# A minibinder against a bacterial serine--glyoxylate aminotransferase

The surface covered by this 90-residue binder, on a bacterial serine--glyoxylate aminotransferase, combined a partly hydrophobic helical patch, polar loops and a few strand residues. Structures and outcomes alike were computed rather than measured, so every statement about binding is a prediction.

Target sequence: MKEALILLKEEGLDQVFARHRQLAEATRKAVQGWNLEMNALHSHEFSDSLTAVRMPEGHDADQFRKVVLENFNVSLGNGLGKIQGKVFRIGHLGDFNAPMLLGTLGAIEMGLELAGVPFKPEGVRAAMDELVKD

Starting binder: MIEEVRKYLESLYGKDPESLKVVNMVVKTLEEFNAEHIKKHGKPASPEELYARLEEVEADIDDEKVQLAFMGIAADAYFMLLVLDALANS

In silico complex, binder last:
Amino acid sequence: MKEALILLKEEGLDQVFARHRQLAEATRKAVQGWNLEMNALHSHEFSDSLTAVRMPEGHDADQFRKVVLENFNVSLGNGLGKIQGKVFRIGHLGDFNAPMLLGTLGAIEMGLELAGVPFKPEGVRAAMDELVKD
Amino acid sequence: MIEEVRKYLESLYGKDPESLKVVNMVVKTLEEFNAEHIKKHGKPASPEELYARLEEVEADIDDEKVQLAFMGIAADAYFMLLVLDALANS
């Protein structure tokens, strides 16, 4: 068991983790391209599984999530407790790939436009640029 | 299983003591809930049940910075739980 897990980690898990990290970095590039704020303690502490995005002043994250869900059938995560209404979550874990991520990011960018959230329309392009890197 | 989750989280956050405190919160939550689940039901909690418990704890965190760190670290724990579950069932 322990020996087999170590061997699997060295061959299969490393590839799974590398793709996982690539999708996370692409997501972060999209948020940067939108000129939106990511929530983390420090820049080097970004999760590889989830990106929390802070809404600009005057915009409620749960209302934004509703716009994206109702218009594009994409469900985004919410903030809980003290951060409810302040952030939405982009999950990038599980059996996930680049086309699925780009679909989610596209729905978010369309949602930003519909909801009147201030953003730069460079996010999806930035994510694509990251995904085609070596 | 939970020890492998701890190792994974430590590999990601091990150089930041503040983040390690949150890692310990996440791992302790998983250990306590799973132990109670085994006692009550005779089997380990699923990855989904474990993550649901983490979200309950997250919602009660008063410090916003700690809450946000917990949110991200809990998602990383859930990812690893899913990986380990898939390996066990393959």

The binder's fourth helix made most of the contacts, running from the target's I83 past its S47–L50 loop to F17 and L93. Each candidate added binder mutations to the incumbent, the best design so far, and was compared with it.

## A59→R/A75→M

The calculation disfavored A59→R/A75→M. The arginine reached target L80, and the methionine touched target S49 as well as L50. The added packing brought no advantage, and the starting design stayed.

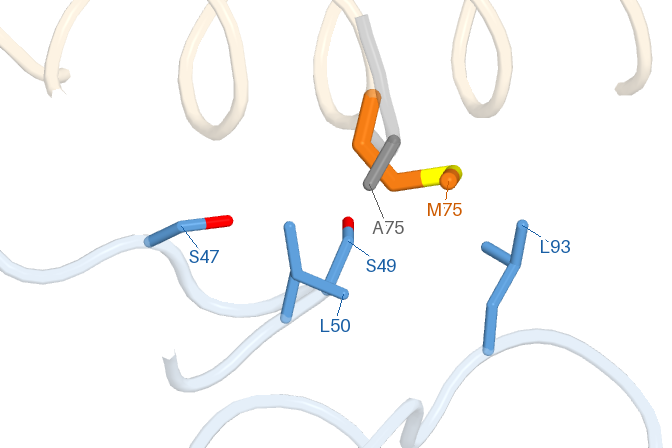
A75→M beside target S47, S49, L50 and L93, with the old side chain gray, the new one orange and target residues blue. Each close-up shows one of several predicted models, with close polar atoms joined by dashes; some don't hold up in repeat predictions, and the text doesn't count them.

## D16→H/L68→S

D16→H/L68→S was favored and became the incumbent. Binder D16 had sat near the like charge of target E45, whereas histidine packed against target H44. Serine traded the leucine's packing on target N39 and I83 for a hydrogen bond to N39. Either the relieved repulsion or the new polar contact could have helped.

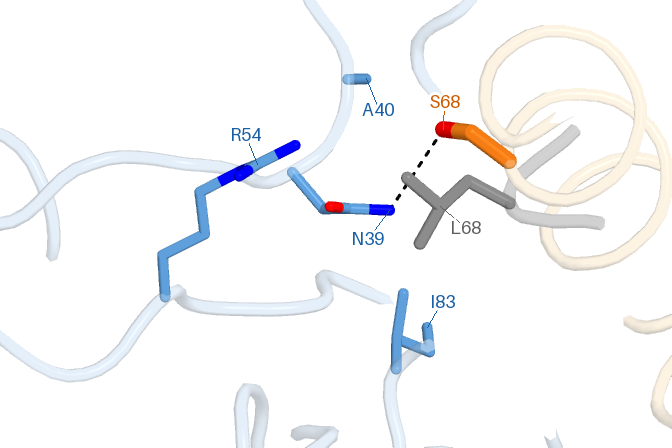
L68→S with target N39, A40, R54 and I83.

## Y8→W/Q67→L

Y8→W/Q67→L was disfavored. Tryptophan lay against target F17 as tyrosine had. Leucine kept the glutamine's contact with target I83 but could not hydrogen-bond to the backbone of target L80, and binder S68 lost its bond to target N39.

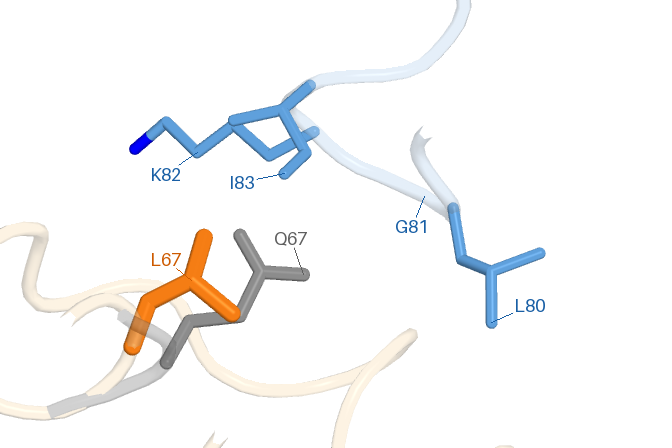
Q67→L near target L80, G81, K82 and I83.

## Y13→Q/M71→Q

The calculation went against Y13→Q/M71→Q. Binder position 13 only grazed the loop around target H44 with either residue. Glutamine at 71 retained the methionine's contacts with target L50 and R89 but lost A52, a modest change that did not clearly explain the result.

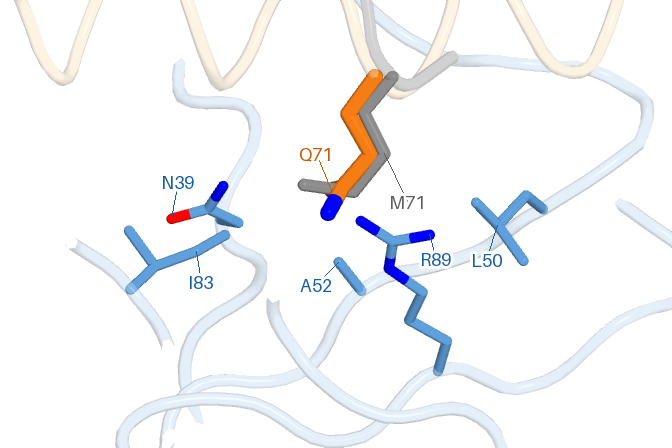
M71→Q among target N39, L50, A52, I83 and R89.

## Y13→V/D76→E

Y13→V/D76→E was disfavored. Valine, like the tyrosine, hardly touched the target. Glutamate preserved the aspartate's hydrogen bonds to target S47 and S49 but brought its charge close to target D48, while binder G72 lost its backbone bond to S47. The longer acid may have fitted this loop less well.

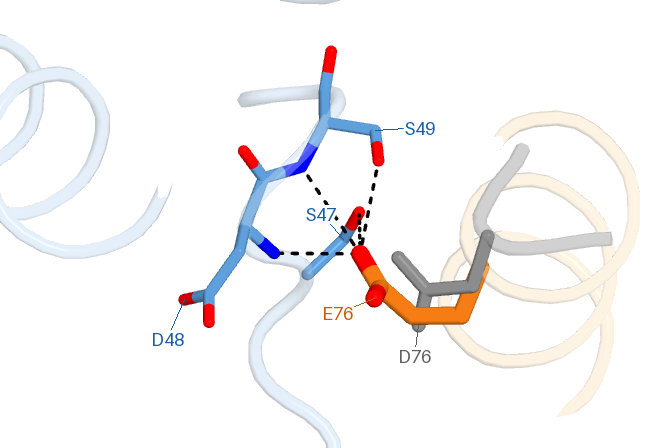
D76→E at target S47, D48 and S49.

## A75→K/F79→Q

A75→K/F79→Q was strongly disfavored. Binder A75 had rested on target S49 and L50, and binder F79 on target F17, H20 and L93. The mutant could not be docked with confidence, so its contacts were unknown. A charge in place of a small methyl group and an amide in place of a ring could both have been costly.

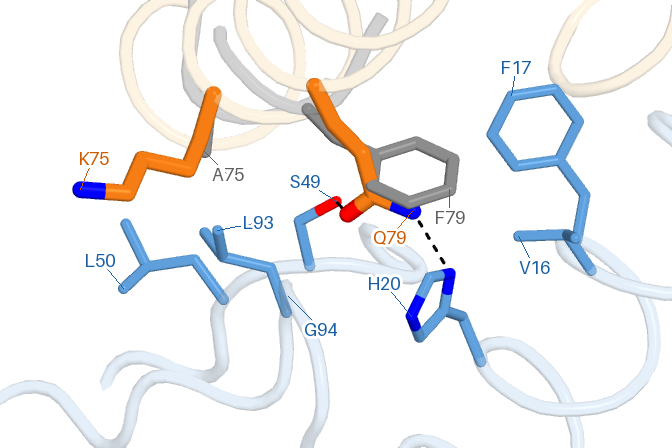
F79→Q and A75→K with target F17, H20, S49, L50 and L93.

## E58→P/Q67→R

The calculation disfavored E58→P/Q67→R. Proline removed the salt bridge to target R89 and may also have strained the binder's third helix. Arginine kept the backbone hydrogen bond to target L80, but packed on that residue instead of I83.

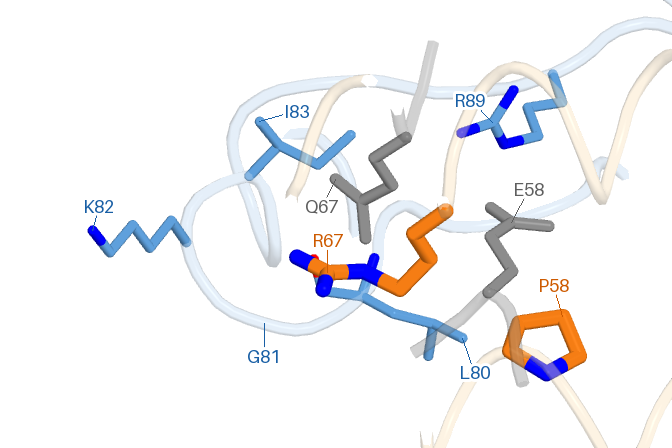
Q67→R and E58→P near target L80, K82, I83 and R89.

## S19→T/Q67→I

With S19→T/Q67→I the calculation favored the candidate, and both mutations were carried forward. Serine had only brushed target H44, whereas threonine hydrogen-bonded to H44 and E45. Isoleucine gave up the bond to target L80 and packed on target K82 and I83, and binder M71 also reached I83. These gains apparently outweighed the lost hydrogen bonds, including that from binder S68 to target N39.

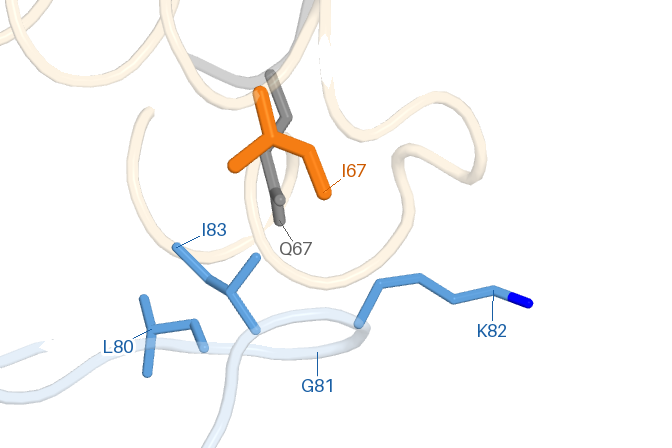
Q67→I beside target L80, G81, K82 and I83.

## H16→D/L87→V

H16→D/L87→V was disfavored. Valine still touched target L13, as leucine had. The restored aspartate stayed against target H44 and hydrogen-bonded to it, but binder T19 lost its bonds to target H44 and E45. That fitted the idea that an acid was unwelcome here, although the valine could also have contributed.

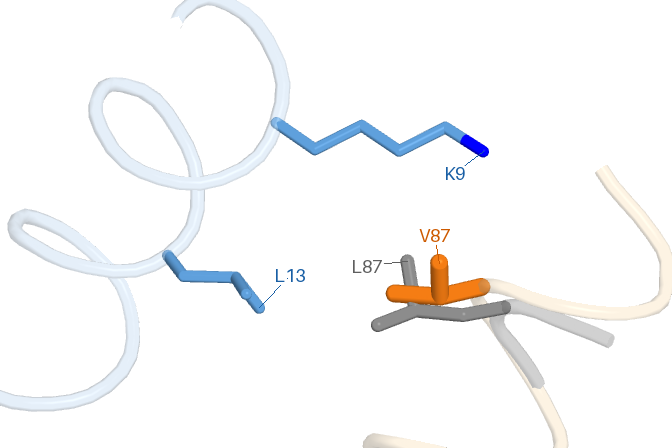
L87→V with target K9 and L13.

## L50→F/E55→L

The calculation favored L50→F/E55→L, which became the incumbent. Binder position 50 made no consistent target contact before or after. Position 55 packed on target L80 with either residue, and leucine was plausibly the better partner for that hydrophobic side chain, but the contacts alone did not explain the gain.

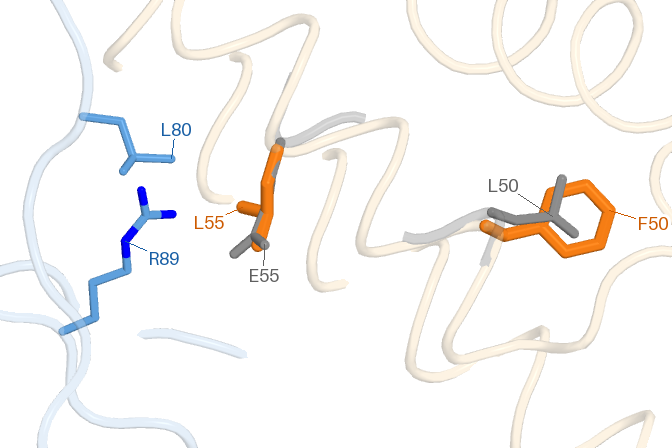
E55→L and L50→F, shown with target L80 and R89.

## A59→S/A75→Q

A59→S/A75→Q was heavily disfavored. Serine, like alanine, only skimmed target L80 and G81. Glutamine extended the contacts at 75 from target S49 and L50 to L93, while binder G72 lost its backbone bond to target S47. Extra bulk may have disturbed the helix's seating.

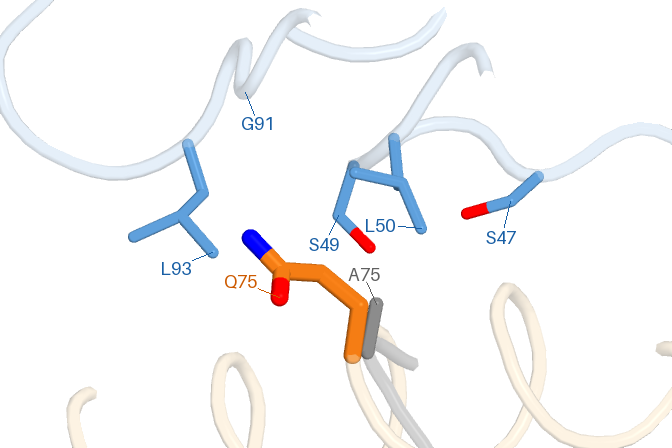
A75→Q among target S47, S49, L50 and L93.

## M71→Q/Y78→F

The calculation was indifferent to M71→Q/Y78→F, and the incumbent stayed. Glutamine kept the contact with target R89 and exchanged packing on target A52 and I83 for a hydrogen bond to N39, perhaps an even trade. Phenylalanine covered target L93 just as tyrosine had.

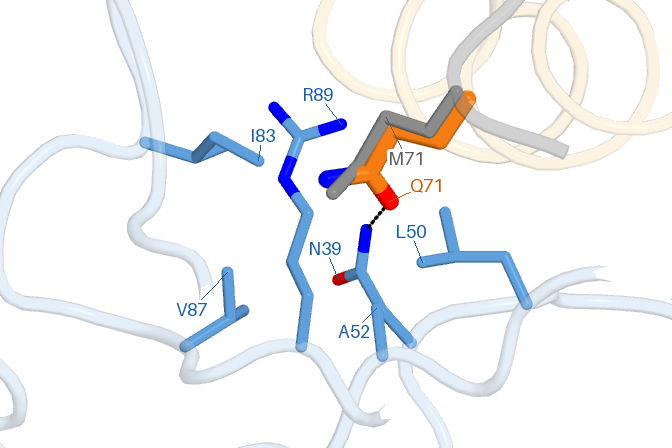
M71→Q with target N39, A52, I83, V87 and R89.

## A75→V/F79→L

A75→V/F79→L was disfavored by a wide margin. Valine added target L93 to the alanine's contacts, and leucine still met target F17, H20 and L93. With the old partners retained, the cause was unclear, though a branched residue at 75 or the loss of the flat ring could have spoiled the fit.

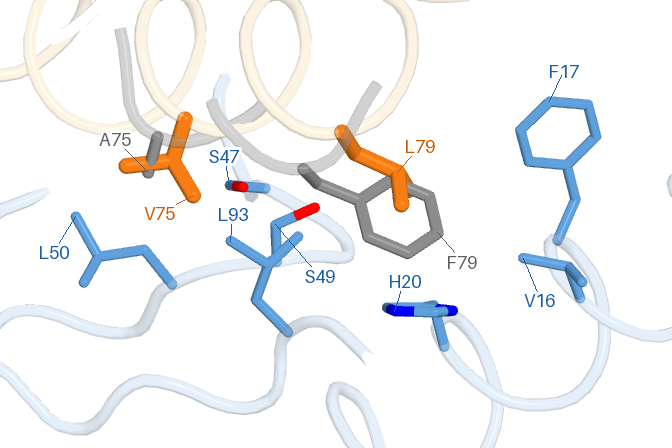
F79→L and A75→V against target F17, H20, S49, L50 and L93.

## Y8→F/A75→Q

The calculation disfavored Y8→F/A75→Q. Phenylalanine packed on target F17, where the incumbent's tyrosine had only grazed H20. Glutamine kept the alanine's partners, target S49 and L50, but the bond between binder G72 and target S47 vanished again, consistent with crowding.

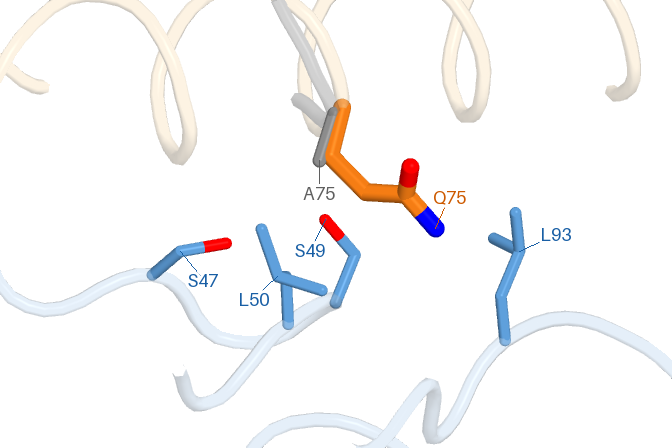
A75→Q beside target S47, S49, L50 and L93.

## T19→Y/S68→F

T19→Y/S68→F was strongly disfavored. Tyrosine replaced the threonine's hydrogen bonds to target H44 and E45 with bonds to the backbone of L41 and H42. Binder S68, which in this incumbent bonded to the backbone of target N39 and L41, gave way to a ring packed on target N39, R54, I83 and V87. Small hydroxyl residues seemed to suit these loops better.

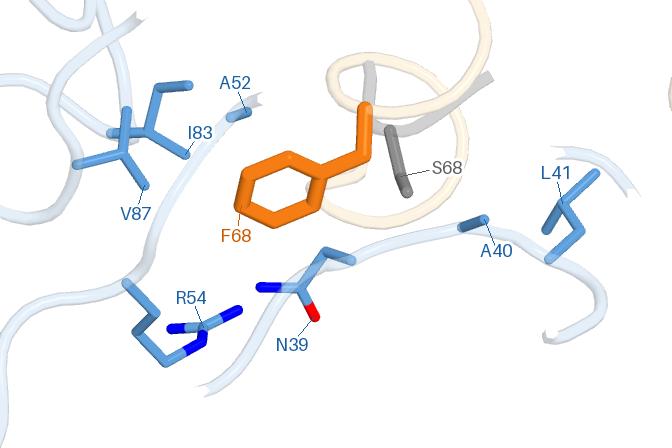
S68→F among target N39, L41, R54, I83 and V87.

## E58→A/D76→W

The calculation went heavily against E58→A/D76→W. Alanine abolished the salt bridge to target R89. Tryptophan lost the hydrogen bonds to target S47 and S49 and packed on F17, H20, S49 and L93. The binder shifted, probably because two polar anchors were gone and a large ring needed room.

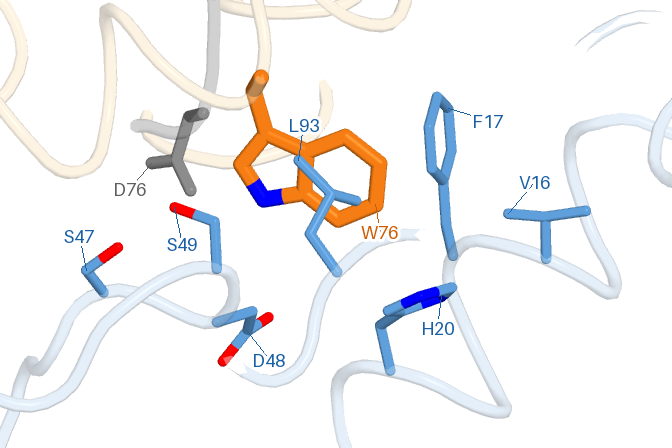
D76→W with target F17, H20, S47, S49 and L93.

## D62→Y/D76→E

D62→Y/D76→E was disfavored. Tyrosine lay on target K82, as aspartate had, but without the complementary charge. Glutamate again held target S47 and S49 and added backbone bonds to D48 and S49, while binder A75 lost contact with S49. The extra length may have unsettled the local packing.

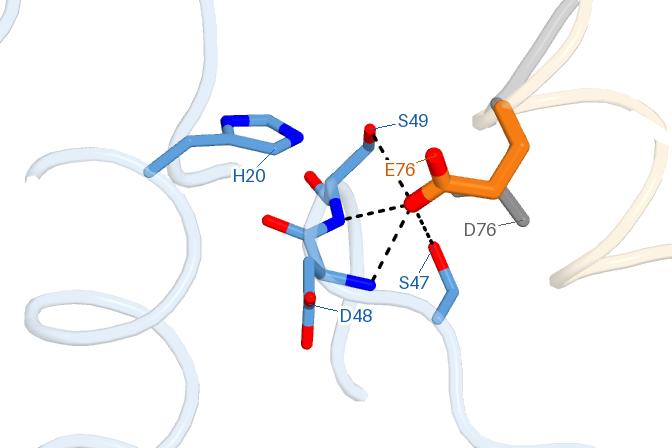
D76→E near target H20, S47, D48 and S49.

## I67→W/Y78→F

The calculation disfavored I67→W/Y78→F. Phenylalanine again kept the contact with target L93. Tryptophan stayed on target I83 but left K82 for N39, and binder E64 lost its packing on I83 and swapped its salt bridge from target K86 to R54. That rearrangement made the tryptophan the likelier cause.

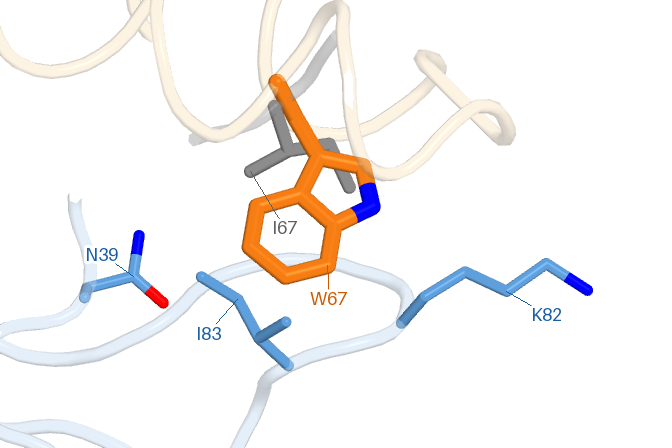
I67→W beside target N39, K82 and I83.

## The final design

The best design carried D16→H/S19→T/L50→F/E55→L/Q67→I/L68→S. The calculation strongly favored it over the start, and its predicted interface was confident.

Final binder: MIEEVRKYLESLYGKHPETLKVVNMVVKTLEEFNAEHIKKHGKPASPEEFYARLLEVEADIDDEKVISAFMGIAADAYFMLLVLDALANS

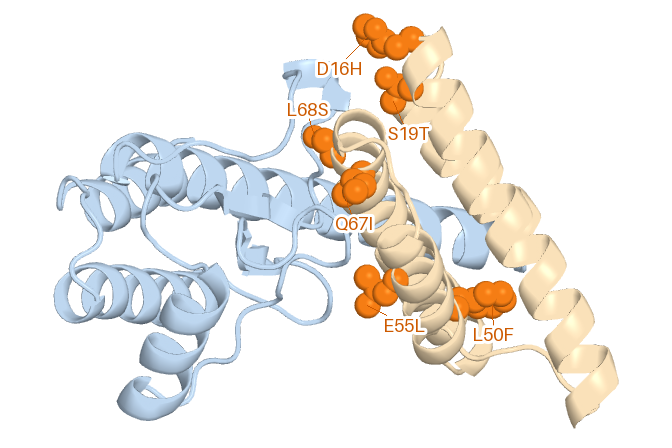
The final complex, with the target pale blue, the binder pale orange and the side chains that differ from the start as orange spheres.

## What this target wants from a binder

The predictions favored a closely seated fourth helix, with binder G72 and A75 against the target's S47–L50 loop and binder D76 bonding to target S47 and S49. Beside these, binder F79 covered target F17, H20 and L93, supported by binder Y78, M80 and L87. Every candidate that enlarged 75, altered 76 or replaced F79 was disfavored, though each carried a second mutation.

Around target L80, K82 and I83, the favored designs had leucine at binder 55 and isoleucine at 67, where candidates with leucine, arginine or tryptophan fell short. They retained the binder acids E58 and E64, paired with target R89 and K86. Along the target's N39–E45 stretch, they had histidine at binder 16 and small hydroxyl residues at 19 and 68. Binder positions 71 and 78 tolerated glutamine and phenylalanine together, without gain.

The predictions argued against placing an acid near target E45, removing the acid facing R89, and putting large rings where small polar side chains made hydrogen bonds. Because mutations came in pairs, these preferences remained inferences.